# Shaping an antibody against a peptidase A2 domain

We start with an antibody Fv whose heavy and light chains settle on neighbouring parts of the target, a peptidase A2 domain-containing protein from the Microgenomates group. The light chain lies mainly against a helix, while the heavy chain reaches from a helical stretch onto the strands beside it. Every structure and effect we discuss is a computed prediction, plausible but unverified by measurement.

Target sequence: MIYLSGNHPFLRLKINLPKDRWKTIECLIDTGFSGGVSLPQKFRKYFFEDKFVETRFALADGSEIITDATYTKVEYNRKLKDVTIVFIGNSGCLVGVEFLNHMKFCFDFEERKVSLE

Starting design: VH: DVQLQESGPSLVKPSQTLSLTCSVTGDSNRNGYWSWIRKFPGNRLEYMGYVSSLEYTEYNPSLKSRISITRDTSKNQYYLDLNSVTTEDTATYYCANLRRGYWGQGTLVTVSA VL: DIVLTQSPATLSVTPGNSVSLSCRASQSISEVLHWYQQKSHESPRLLIKYVDARASGIPSRFRGRGRGTRFRLSINSVETEDFGMYFCQQSSKQPWTFGGGTKLEIK

We number sequentially along each chain, with no antibody-specific scheme.

On the heavy side, S52, S53 and L54 in CDR-H2 hydrogen bond to target E54, and N31 bonds to the backbone of target F52. In CDR-H3, heavy R99 and R100 form salt bridges with target D68 and D50, respectively.

The light chain faces positive charge. Light E31 pairs with target K42, light D52 pairs with target K45, and light Y50 rests against target R44 and K45. This design is our first reference, meaning the best so far, and each candidate is built on the reference of the moment.

## 1. Heavy Y56D, heavy R99F and light Y50R

The candidate with heavy Y56D, heavy R99F and light Y50R is predicted to be a far worse binder than the reference. In the reference, heavy Y56 hydrogen bonds to target R56 and leans on I66, heavy R99 pairs with target D68, and light Y50 hydrogen bonds to target R44. The candidate has no reliable placement. Removing a salt bridge and adding charge beside a basic helix could both hurt, but we cannot apportion the blame.

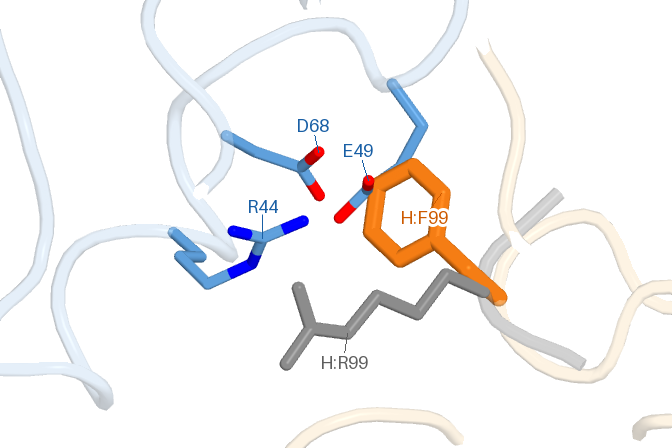
Heavy R99F laid onto the reference pose near target R44, E49 and D68, with the old side chain gray, the new one orange and target residues blue. Throughout, dashed lines are the polar contacts of just the one model drawn; the discussion ignores those that don't recur across predictions.

## 2. Heavy Y33V

With heavy Y33V, the modelled antibody seems to bind much less strongly than the reference. This CDR-H1 tyrosine only grazes target E54, I66, T67 and D68, yet with valine the arrangement of the complex becomes uncertain. Such faint contacts do not explain the loss; perhaps the ring supports the surrounding loops.

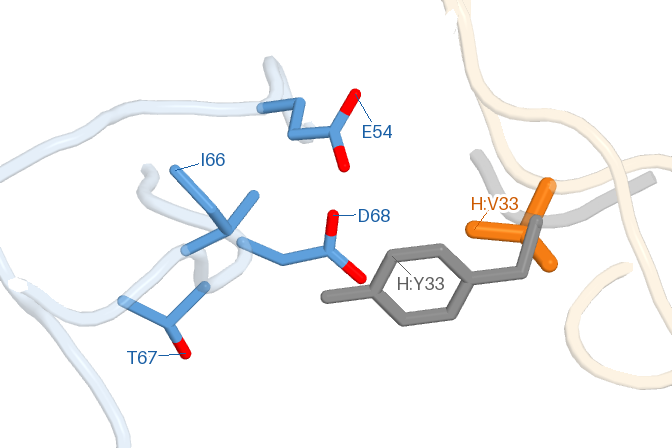
Heavy Y33V beside target E54, I66, T67 and D68.

## 3. Heavy S53Y

Predicted affinity for heavy S53Y goes down. Serine bonds to target E54 through both backbone and side chain, and tyrosine keeps only the backbone bond. Heavy N31 and R100 gain packing against target V53 and D50, respectively, while light E31 loses its salt bridge to target K42. The cost may come from accommodating the ring as much as from losing the serine hydroxyl.

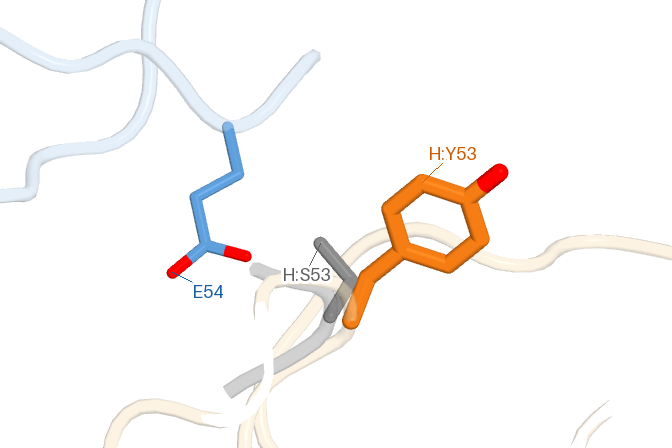
Heavy S53Y beside target E54.

## 4. Heavy S52D, heavy L54T and light S30G

Combining heavy S52D, heavy L54T and light S30G is expected to give a far worse binder than the reference. Beforehand, heavy S52 and L54 both engage target E54, and light S30 touches target N90. Afterwards, we have no dependable structure to inspect. An aspartate facing a glutamate suggests repulsion, although any of these substitutions could contribute.

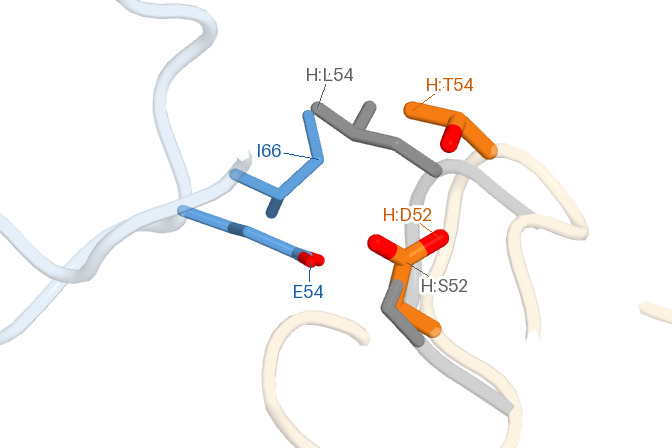
Heavy L54T and S52D laid onto the reference pose near target E54 and I66.

## 5. Heavy Y33L

Heavy Y33L appears, in the prediction, to bind less strongly than the reference. Where tyrosine brushes the target strands, leucine makes no lasting contact. Taken with the valine result, this suggests that an aliphatic side chain cannot replace the tyrosine's ring or hydroxyl.

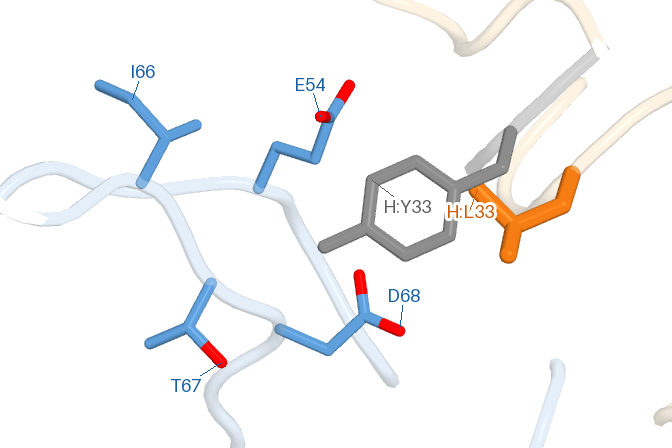
Heavy Y33L beside target E54, I66, T67 and D68.

## 6. Heavy R100Y

Computed affinity for heavy R100Y falls sharply. The arginine makes a salt bridge with target D50, which a neutral tyrosine cannot reproduce, and the candidate cannot be placed with confidence. Positive charge probably helps seat CDR-H3 against this acidic stretch.

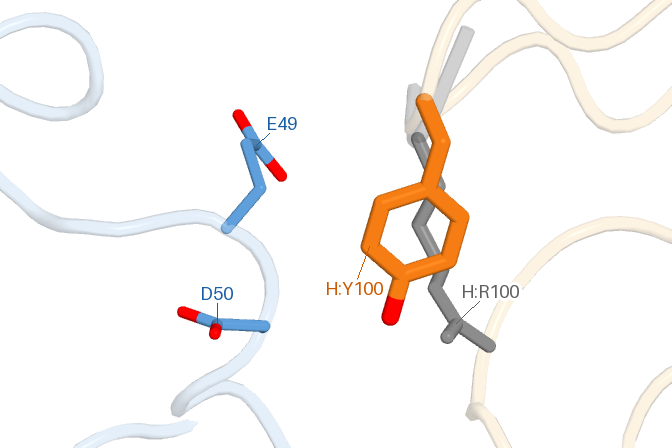
Heavy R100Y beside target E49 and D50.

## 7. Heavy N31S, heavy Y56K and light S91D

The candidate with heavy N31S, heavy Y56K and light S91D is predicted to be a better binder than the reference. Heavy S31 retains the bond to the backbone of target F52 and now also nestles against V53. Heavy K56 trades the tyrosine's bond to target R56 for one to the backbone of I66, and still lies against that residue. Light D91, like the serine before it, only skims target Q41. Nearby, heavy Y33 now packs against target D68.

A closer fit along the strands may explain the gain, but no single substitution can claim it. We carry all three forward as the new reference.

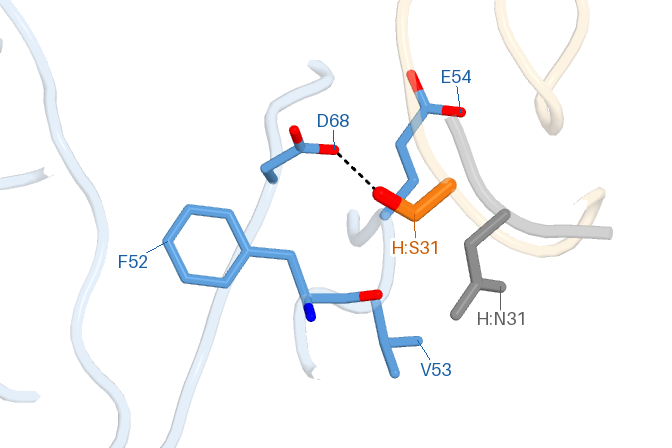
Heavy N31S beside target F52, V53, E54 and D68.

## 8. Light Y50R

With light Y50R, the modelled antibody seems to bind far less strongly than the reference. The tyrosine lies across target K42, R44 and K45 and hydrogen bonds to R44. With arginine, no trustworthy pose emerges. A neutral ring can rest on those long basic side chains, whereas another positive charge is probably repelled. That could also have contributed in candidate 1.

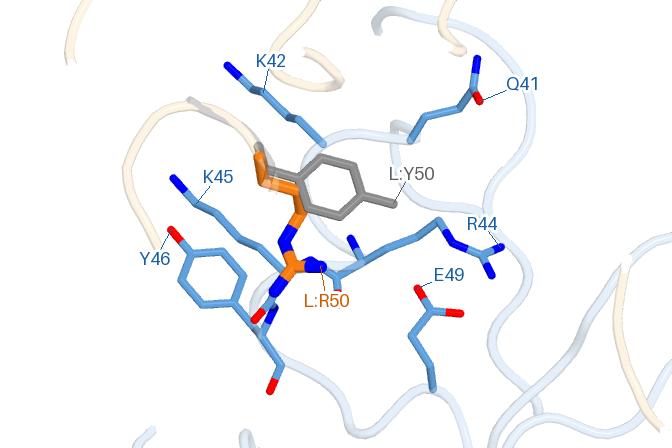
Light Y50R laid onto the reference pose near target Q41, K42, R44, K45, Y46 and E49.

## 9. Light S30D

Predicted affinity for light S30D goes up. Serine sits against the target loop residue N90, while aspartate makes a salt bridge with target K42. Across the interface, heavy Y33 gains a hydrogen bond to target D68. The likely lesson is that the basic helix welcomes another acid in CDR-L1. This candidate becomes the reference.

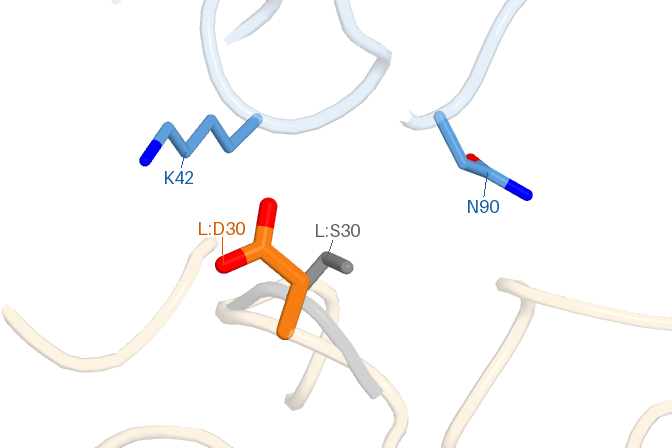
Light S30D beside target K42 and N90.

## 10. Heavy R100Y

Heavy R100Y, in this new background, is expected to make a worse binder than the reference. Tyrosine lies against target E49 and D50 and bonds to the E49 backbone, but the salt bridge to D50 is gone.

The neighbours adjust. Heavy R99 pairs with target D68 while giving up contacts with Q41 and R44, light K49 and Y50 engage target E49, and heavy Y33 loses its packing on target D68. The new contacts apparently fail to repay the losses.

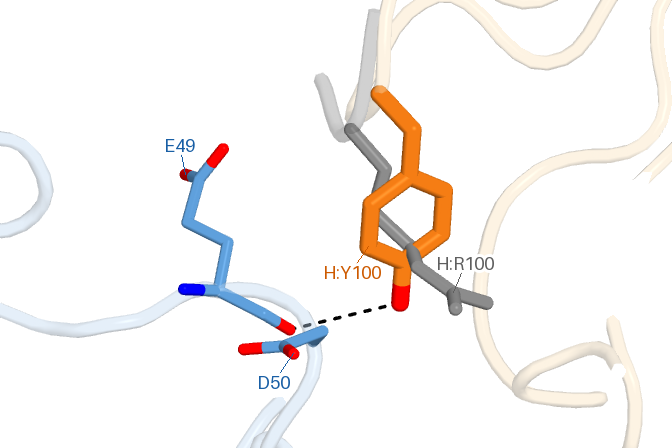
Heavy R100Y near target E49 and D50.

## 11. Heavy S52M

Heavy S52M appears, in the prediction, to bind more strongly than the reference. Serine's hydrogen bond to target E54 gives way to methionine packing against E54 and T67. Heavy S31 now touches target E54 too, and the backbone of heavy G32 bonds to it. Target Q41, meanwhile, gains packing from light Y50 and loses bonds to heavy R99 and light S92.

The flexible methionine plausibly fills space over the strands while the antibody backbone supplies the glutamate with a replacement partner. We keep it in the reference.

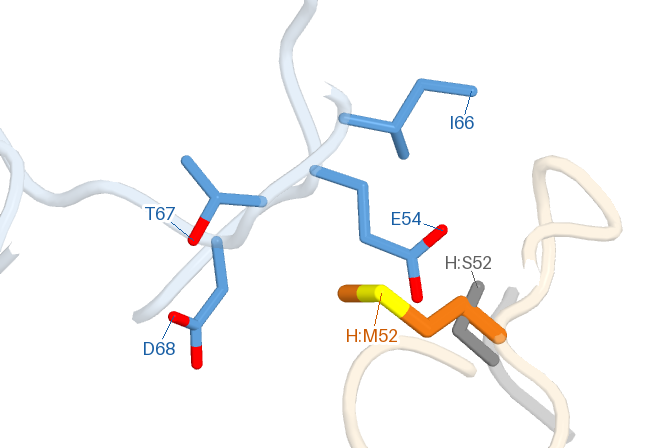
Heavy S52M beside target E54, I66, T67 and D68.

## 12. Heavy R99G

Computed affinity for heavy R99G drops. The arginine sits close to target R44, a like charge, but it also packs against that residue. Glycine makes only glancing contact with target E49 and D50, and the antibody adopts a different pose. The long side chain may help set the orientation despite the nearby charge.

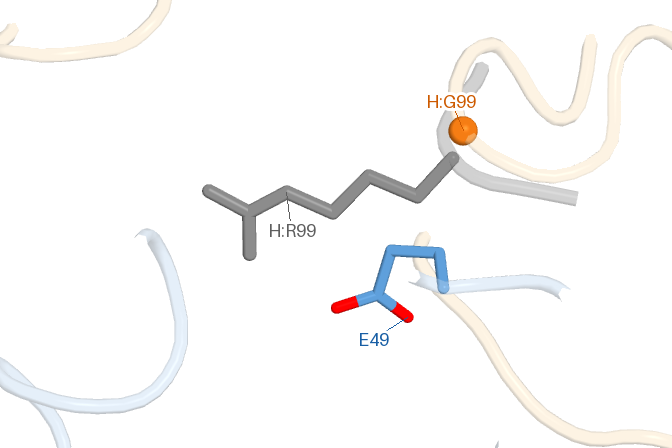
Heavy R99G near target E49, with the reference antibody laid onto the candidate's pose.

## 13. Heavy S31W

The heavy S31W candidate is predicted to be a worse binder than the reference. Tryptophan preserves the bond to the target F52 backbone and spreads over E49, F52, E54 and D68, leaving V53. At target Q41, however, the bonds from light D91 and packing from light Y50 disappear, while bonds from heavy R99 and light S92 return. Bulk on the heavy side may disturb the fit on the light side.

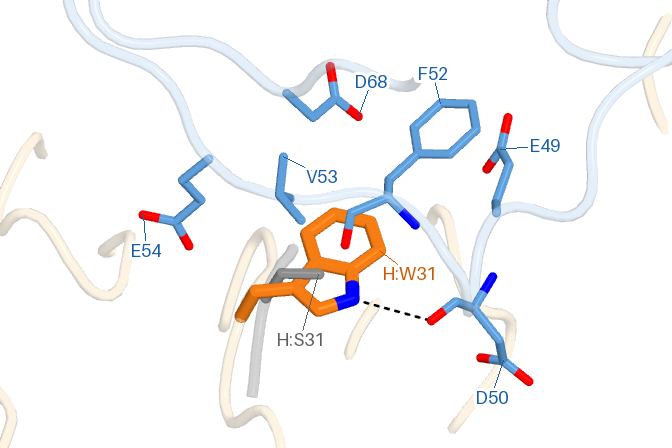
Heavy S31W beside target E49, D50, F52, V53, E54 and D68.

## 14. Heavy S53R, L54M and Y102R

With heavy S53R, L54M and Y102R, the modelled antibody seems to bind about as strongly as the reference. Heavy R53 keeps the backbone bond to target E54 but lacks serine's side-chain bond. Heavy M54 reproduces leucine's contacts with target E54, T55 and I66. Heavy R102 finds no stable partner, whereas tyrosine bonds to target D50.

Heavy S31 also loses its bond to target F52, and heavy R100 its salt bridge to target D50. The contacts do not explain why these losses are tolerated. The reference stays as it is.

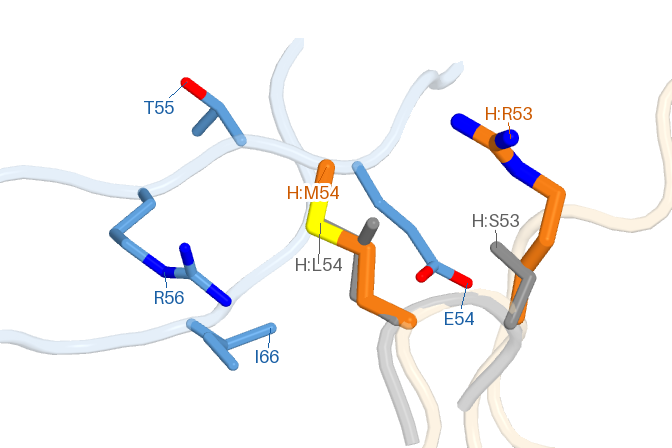
Heavy L54M and S53R beside target E54, T55, R56 and I66.

## 15. Light D91F

Predicted affinity for light D91F goes down. In the current reference, the aspartate hydrogen bonds to target Q41 through backbone and side chain, while phenylalanine hardly reaches it. Light S92 gains a backbone bond to that glutamine, but light Y50 stops packing on it, and light E31 loses its salt bridge to target K42. This spot seems to suit a polar side chain.

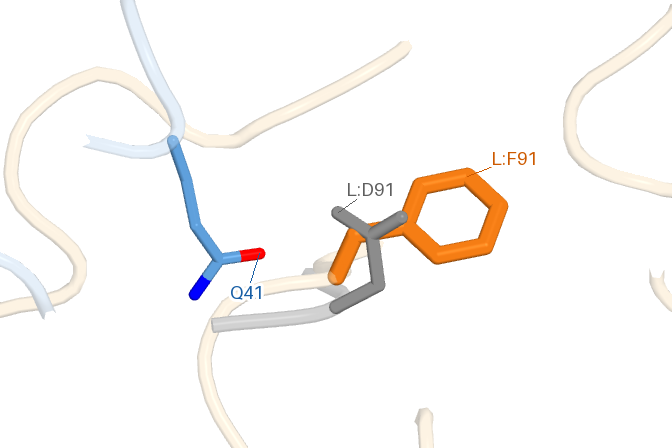
Light D91F beside target Q41.

## 16. Heavy G32P

Heavy G32P is expected to give a far worse binder than the reference. Glycine bonds to target E54 through its backbone. Proline, which has no amide hydrogen to donate, only presses against E54 and D68. Heavy N29 and S31 also lose their bonds to the target backbone around D50 and F52. Although heavy M52 and R100 gain contacts, the rigid ring probably disrupts the way CDR-H1 meets the target.

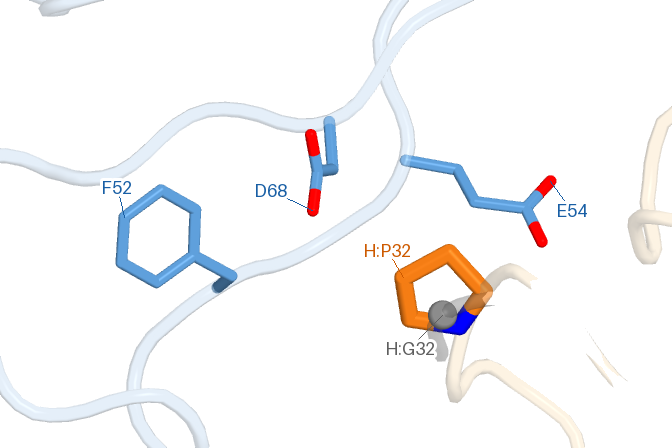
Heavy G32P beside target F52, E54 and D68.

## The resulting design

Our best design is candidate 11, which carries heavy N31S, S52M and Y56K with light S30D and S91D. It is predicted to bind far better than the start, and its interface is modelled with confidence.

Final design: VH: DVQLQESGPSLVKPSQTLSLTCSVTGDSNRSGYWSWIRKFPGNRLEYMGYVMSLEKTEYNPSLKSRISITRDTSKNQYYLDLNSVTTEDTATYYCANLRRGYWGQGTLVTVSA VL: DIVLTQSPATLSVTPGNSVSLSCRASQSIDEVLHWYQQKSHESPRLLIKYVDARASGIPSRFRGRGRGTRFRLSINSVETEDFGMYFCQQDSKQPWTFGGGTKLEIK

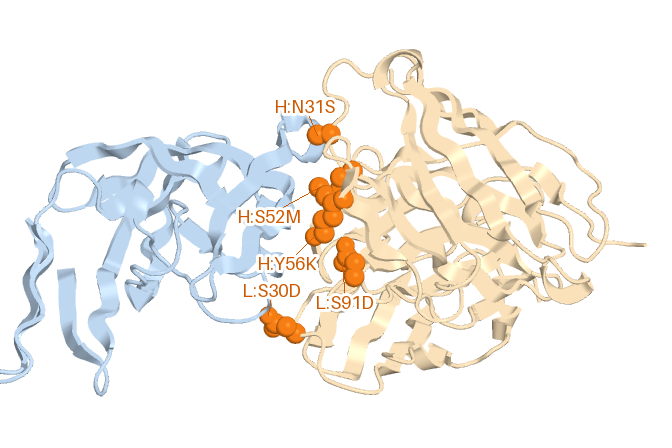
The whole final complex, with the target pale blue, the antibody pale orange and the side chains that differ from the start as orange spheres.

## What this target wants

Along the target's basic helix, the predictions favor acids at light 30, 31 and 52 to meet target K42 and K45. They also favor a neutral tyrosine at light 50 and a polar partner for target Q41 at light 91.

Around target E54 and the strands, they favor small residues at heavy 31 and 32, tyrosine at heavy 33 and methionine at heavy 52. The backbones of heavy 32, 53 and 54 hold the glutamate, while heavy L54 and K56 cover target I66. In CDR-H3, arginine is preferred at heavy 99, against target R44, and at heavy 100, facing target D50.

The predictions argue against positive charge at light 50, proline at heavy 32, glycine at heavy 99 and aliphatic replacements at heavy 33. They also discourage the bulky aromatics tried at heavy 31, 53 and 100 and light 91, even where the ring adds contacts of its own.